A helical minibinder against ribonuclease H, mutation by mutation

The target is ribonuclease H, or possibly one domain of it, from an unclassified Candidatus Peregrinibacteria organism: MISMDDVIEVFTDGSSLGNPGPGGFAAILRYKGKEKIISGGEPETTNNRMEMRAVISALKAIKNKNIPVKIYSDSSLIVNTMNDGWKKKKNVDLWEDLAKAAHGLKITWHWVRGHANHPENNRVDAIAVAAAKKQKKRR

The starting binder is a 63-residue miniprotein: MDIYYFFYKLFIRYLLEKGFDPEDINNMIKMFMKELEKRGIKNLEEALKLMDETIEKYKKEQQ

In silico complex, binder last:
């Protein structure tokens, strides 16, 4: 039996400074009291694409596929598409990338309320926003 | 049970019934939840009114 302590918790967020515009994404992976932070950005993107890239980047960083993964996201698009089979009408390239990154992983998808009193979500949001601003300066 | 989670699920159902695309639903949910928290709305009547306001604001921004 897998204990609740043997779970990778992933907190993700994405942001853009326009739609389209400079964008950033971030993920925080937690496992057994340790953290890994992933971030990145694009000079011309959308908020939805950055939310997806945050998840994709986090999943690609997970090497041990036998450990369950809990994804926490304020994206109703991602959470409900993965849980309830919402139609993938846009960003098909990223949905394909997400499927590849998720292959073989044991994932559960959890919607969280953005900008609430959740320190992990607030932290990842701040990192994503900072990454988006960095993309604006580089162009 | 968190009342804001109830409003979240209710608004999703409402938007799905109106035939909105998933990407539009995601955008409107973010707008709605942000304003819900900002105003401190805790009752259903106010939440339903905000749902309609959010839809109208979103449609206006897309024009």

The site on the target combines exposed tryptophans, Trp86 and Trp111, with a polar patch around Leu77 made of Asn48, Glu51, Asp74, Ser76 and Asn80. Lys89, Lys90 and Arg113 add positive charge from loops. The binder's first helix brings Tyr5 and Tyr8 to Trp111, and Ile12 and Leu16 to Trp86, while its second helix crosses the polar patch. Every structure and binding effect described here is computed, and none is measured.

The first step, P22D, is predicted to weaken binding greatly. The binder's Pro22, at the start of the second helix, rests against the target's Trp86, and with aspartate there the binder can no longer be placed reliably. A charged group is probably a poor substitute for a nonpolar ring beside the indole.

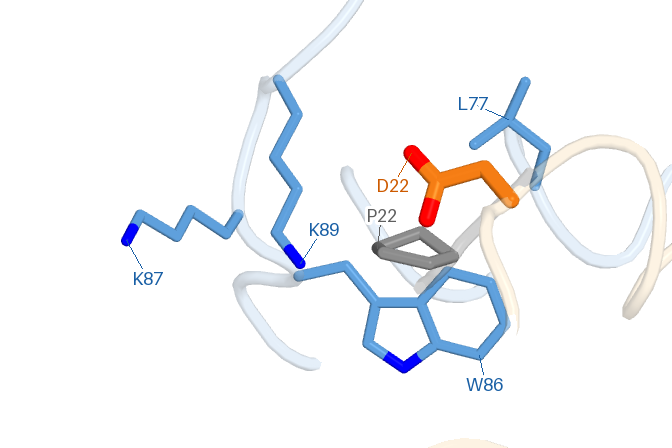
P22D near the target's Trp86 and Lys89, with the old side chain in gray, the new one in orange and target residues in blue. These views use one predicted model apiece and draw its polar contacts as dashes; only those that persist from model to model count as bonds in the text.

E23Q and E37F, made together in the second helix, rank far worse than the starting design. The binder's Glu23 lies against the target's Leu77 and Lys90 and hydrogen bonds to the Lys90 backbone, whereas its Glu37 only grazes Arg113 and Ala116. The mutant has no dependable pose. Both mutations remove negative charge near basic target residues, which may matter, but their effects cannot be separated.

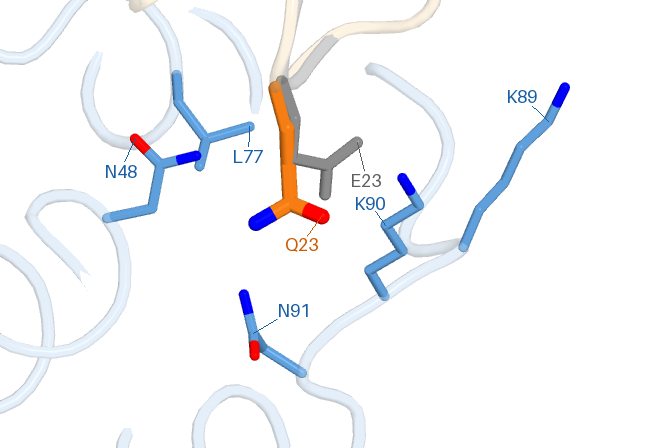
E23Q with the target's Asn48, Leu77 and Lys90.

With M33S, predicted affinity falls. Met33, further along the binder's second helix, leans on the target's Arg113, and the serine version leaves the binding mode uncertain. Serine is presumably too short and polar to cover the arginine as methionine does.

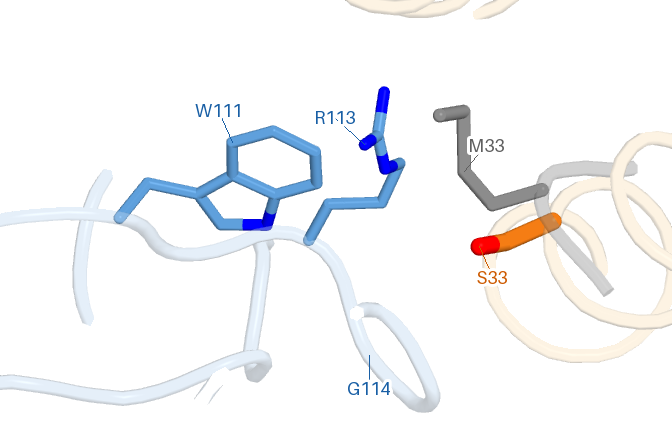
M33S beside the target's Trp111 and Arg113.

The pair I25L and N26V underperforms heavily in silico. In the binder's second helix, Ile25 touches the target's Trp86, while Asn26 hydrogen bonds to Asn48, Glu51, Ser76 and the backbone of Ser76 and Leu77. No trustworthy complex emerges. Valine has no polar group to make those bonds, so it is the natural suspect, though the leucine may contribute.

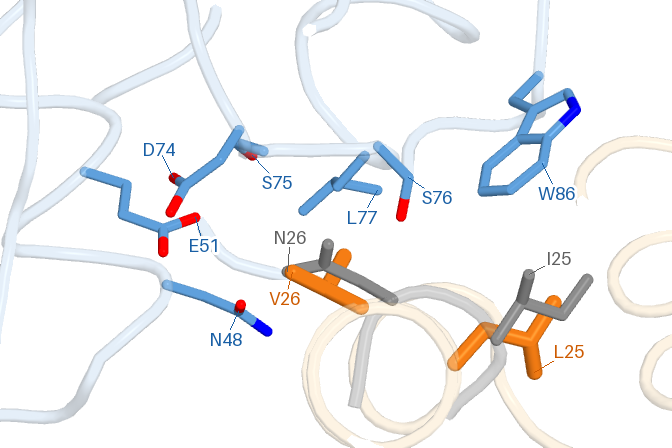
I25L and N26V among the target's Asn48, Glu51, Ser76, Leu77 and Trp86.

E23H leaves predicted binding about where it was. The binder's His23 gives up glutamate's contact with the target's Leu77 and its bond to the Lys90 backbone, but still touches Lys90, meets Asn48 and bonds to it through its own backbone. Elsewhere the binder's Asp21 loses its salt bridge to the target's Lys89, and its Asn26 loses the bond to the Leu77 backbone. Gains and losses seem to cancel, and the starting design remains the running best.

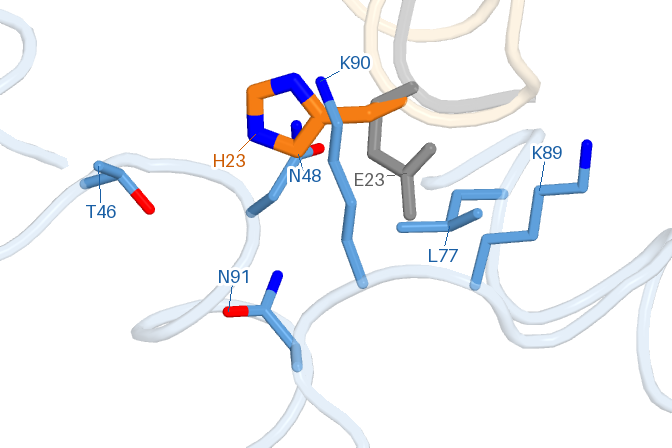
E23H near the target's Asn48, Leu77, Lys89 and Lys90.

K30D ranks worse. Lys30, in the binder's second helix, forms salt bridges with the target's Glu51 and Asp74 and bonds to the Asp74 backbone. With aspartate the pose becomes unreliable, plausibly because an acid now faces an acidic patch.

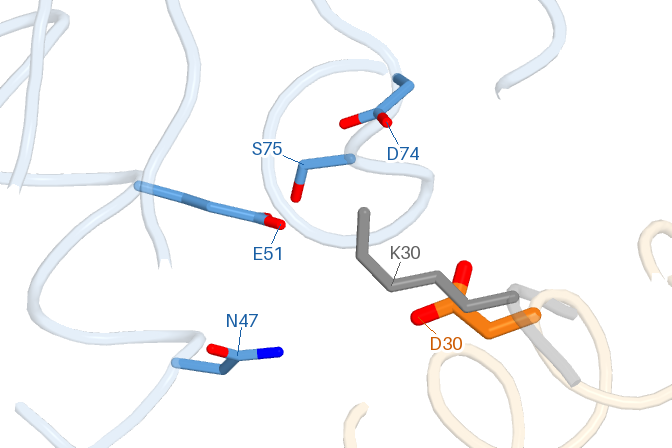
K30D opposite the target's Glu51 and Asp74.

Y8R is predicted to strengthen binding greatly and becomes the running best. In the binder's first helix, Tyr8 sits against the target's Ser76 and Trp111 and hydrogen bonds to Asn80. Arg8 keeps the Trp111 contact and bonds to both Ser76 and Asn80. Meanwhile the binder's Asn26 gives up its bond to the Ser76 side chain, and its Lys30 trades the bond to the Asp74 backbone for close packing with that residue. Arginine probably suits this spot because it can lie along the indole as tyrosine does while offering more hydrogen bond donors.

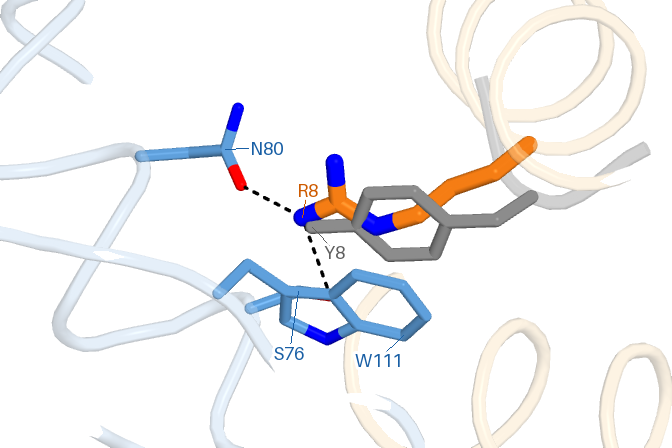
Y8R with the target's Ser76, Asn80 and Trp111.

On that background, E23D ranks better and is carried forward. Like the glutamate, the binder's Asp23 touches the target's Leu77 and Lys90, but it also hydrogen bonds to Asn48. The shorter side chain appears to fit this corner more closely while keeping a negative charge near the lysines.

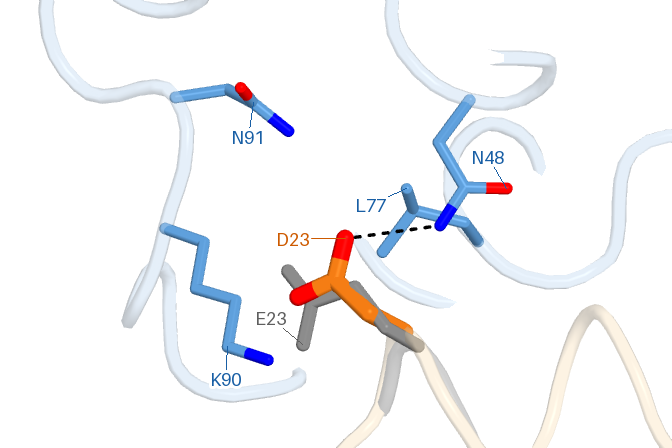
E23D among the target's Asn48, Leu77, Lys90 and Asn91.

Predicted binding is weaker with Y5F and K30R together. The binder's Phe5, in the first helix, meets the target's Trp111 as tyrosine does, and its Arg30 keeps the salt bridges to Glu51 and Asp74. The contacts therefore do not explain the decline, and neither mutation can be singled out.

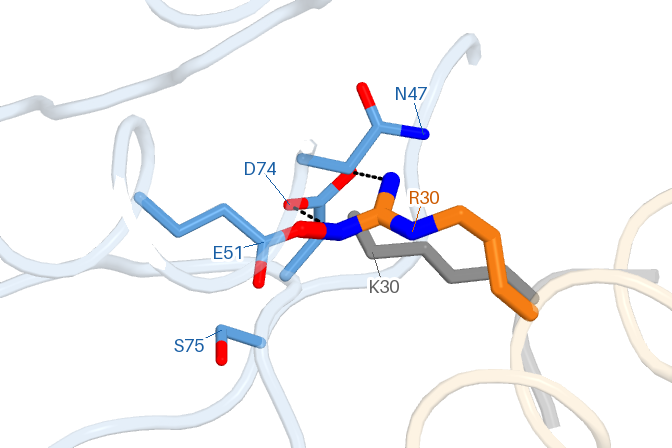
K30R facing the target's Glu51 and Asp74.

R39K makes no appreciable difference to the ranking and is not kept. Neither arginine nor lysine at this position in the binder's second helix has lasting contact with the target, so a swap that preserves charge has little to disturb.

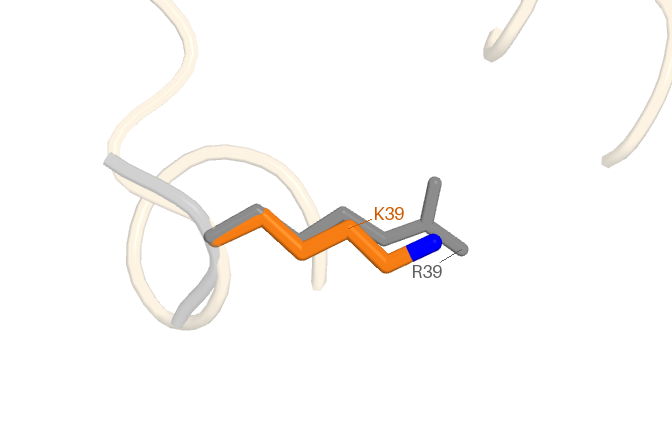
R39K, with no target residue close enough to be drawn.

With N26G, predicted affinity falls steeply. The binder's Asn26 ties together the target's Asn48, Glu51 and the backbone of Ser76 and Leu77, whereas glycine only skims Ser76 and Leu77. The binder's Ile29 now reaches Ser76, and its Asp21 switches its salt bridge from Lys89 to Lys90, but this evidently does not compensate. Here the asparagine is removed alone, which argues that its hydrogen bonds are central, although glycine may also loosen the helix.

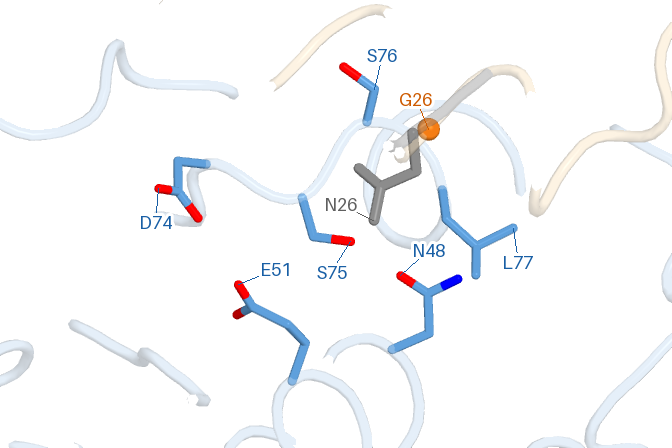
N26G near the target's Asn48, Glu51, Ser76 and Leu77.

R8I combined with D23Q ranks far worse than the running best, and the binder has no well-defined position on the target. Isoleucine cannot reproduce the bonds from the binder's Arg8 to the target's Ser76 and Asn80. Glutamine lengthens and neutralizes the binder's Asp23, which bonds to Asn48 beside Lys90. Either could be responsible.

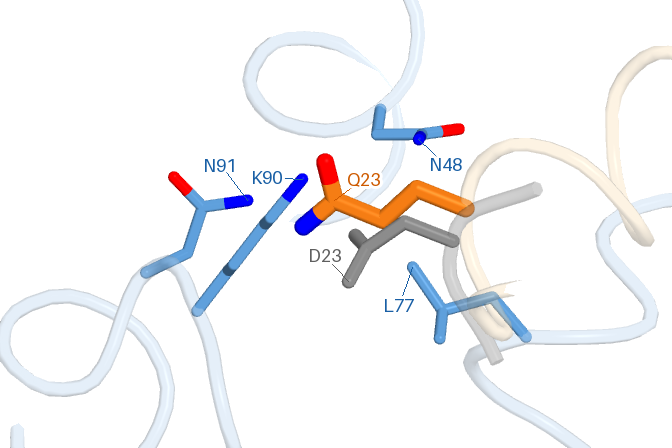
D23Q with the target's Asn48, Leu77 and Lys90.

R8Q on its own is predicted to weaken binding severely, again without a reliable pose, so polarity alone is not enough at binder position 8. Glutamine is shorter than either arginine or tyrosine, and probably cannot both cover the target's Trp111 and reach Asn80.

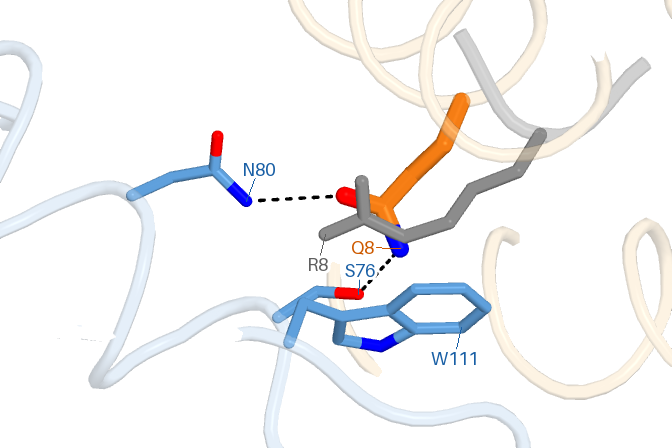
R8Q beside the target's Ser76, Asn80 and Trp111.

N27Q with K30H outperforms the running best in silico and replaces it. In the binder's second helix, Gln27 brushes the target's Asn47 and Asn48 as asparagine does, and now Asn19 too. His30 exchanges lysine's salt bridges for a hydrogen bond to the target's Glu51 and close contact with Asp74, and the backbone of the binder's Asp23 gains a bond to Asn48. A compact ring may fit the acidic patch better than a long, flexible cation, but this step alone cannot apportion the credit.

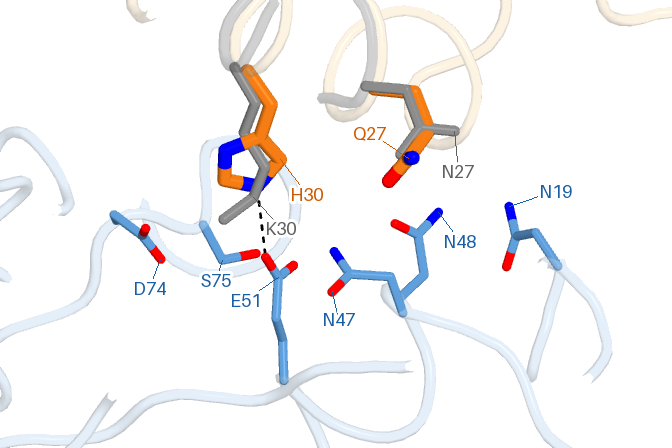
N27Q and K30H near the target's Asn19, Asn47, Asn48, Glu51 and Asp74.

D2P together with I12L ranks worse. The binder's Asp2, just before the first helix, forms a salt bridge with the target's Arg113, and proline makes no lasting contact in its place. The binder's Leu12 still meets the target's Trp86, as isoleucine does. The missing salt bridge is the visible loss, though a poorer fit of the leucine is also possible.

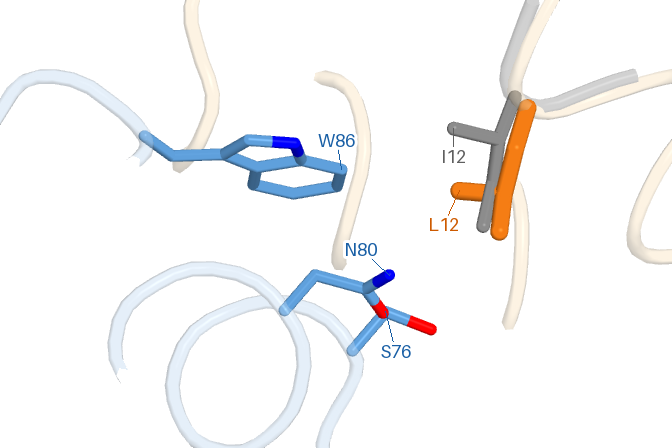
I12L with the target's Ser76, Asn80 and Trp86.

Predicted affinity is essentially unchanged by Q27H, and glutamine stays. The binder's Gln27 only grazes the target's Asn19, Asn47 and Asn48, and histidine grazes Asn19 alone. Such marginal contacts seem to count for little.

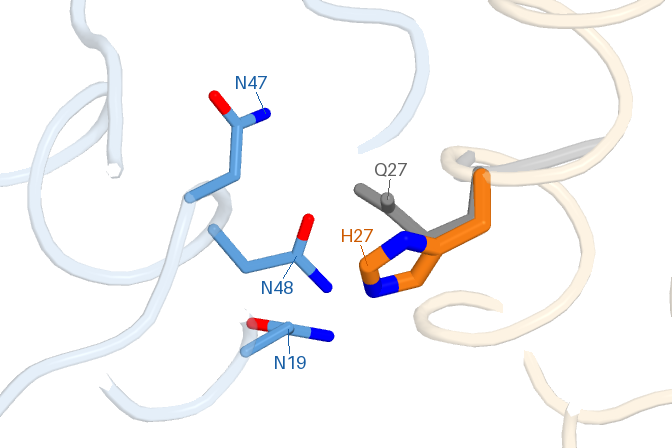
Q27H near the target's Asn19, Asn47 and Asn48.

Q27N, a return to the original residue, ranks about level with the running best and is not adopted. The binder's Asn27 lightly touches the target's Asn19 and Asn48, and its Asp23 picks up a hydrogen bond to Asn91. Because this variant keeps His30 without Gln27, it points to K30H as the source of the earlier paired gain.

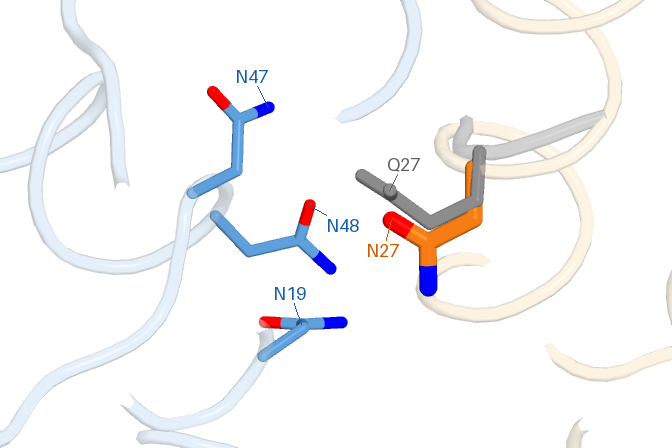
Q27N beside the target's Asn19, Asn47 and Asn48.

With R8M and H30K, predicted binding is much weaker, and the complex cannot be modelled with confidence. Methionine has length but lacks the donors with which the binder's Arg8 bonds to the target's Ser76 and Asn80, while lysine removes the ring set against Glu51 and Asp74. Earlier designs have a defined pose with Lys30, so R8M is the likelier main cause, though it is not tested alone.

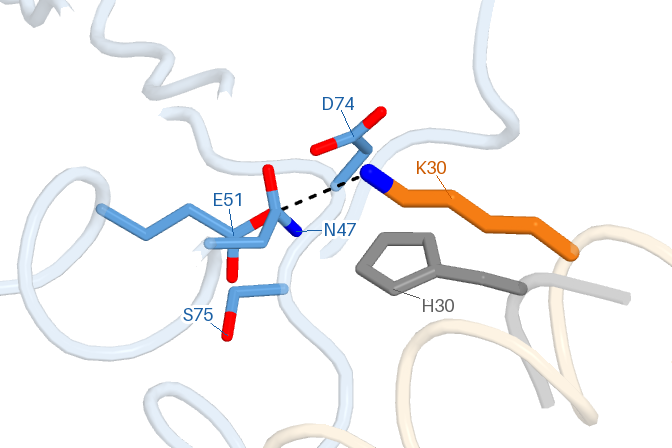
H30K opposite the target's Glu51 and Asp74.

The best design overall carries Y8R, E23D, N27Q and K30H. It ranks far better than the start, and its interface is predicted with confidence: MDIYYFFRKLFIRYLLEKGFDPDDINQMIHMFMKELEKRGIKNLEEALKLMDETIEKYKKEQQ

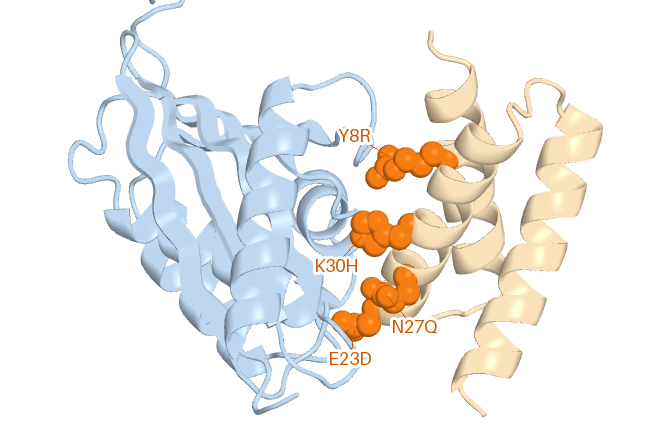
The whole final complex, with the target in pale blue, the binder in pale orange and the side chains that differ from the start as orange spheres.

For this target, the predictions favor well-placed hydrogen bonding groups framed by nonpolar contacts. Binder position 8 does best with arginine, which lies against the target's Trp111 while bonding to Ser76 and Asn80. Position 26 favors asparagine, linking Asn48, Glu51 and the backbone of Ser76 and Leu77. Aspartate is preferred at position 23, between Asn48 and Lys90, and histidine at position 30, against Glu51 and Asp74.

Around these, the binder's Pro22 covers the target's Trp86 along with Ile12, Leu16 and Ile25, and its Met33 lies against Trp111 and Arg113. The binder's Asp2 and Glu37 pair with Arg113 and its Asp21 with Lys89, though none of these acids is tested alone. Positions 27 and 39 tolerate the swaps tried. The predictions argue against an acid at 22 or 30, a small polar residue at 33, glutamine at 8 and loss of the side chain at 26. With less certainty, since they appear only in paired mutations, they also discourage aliphatic side chains at 8 and 26, and glutamine at 23.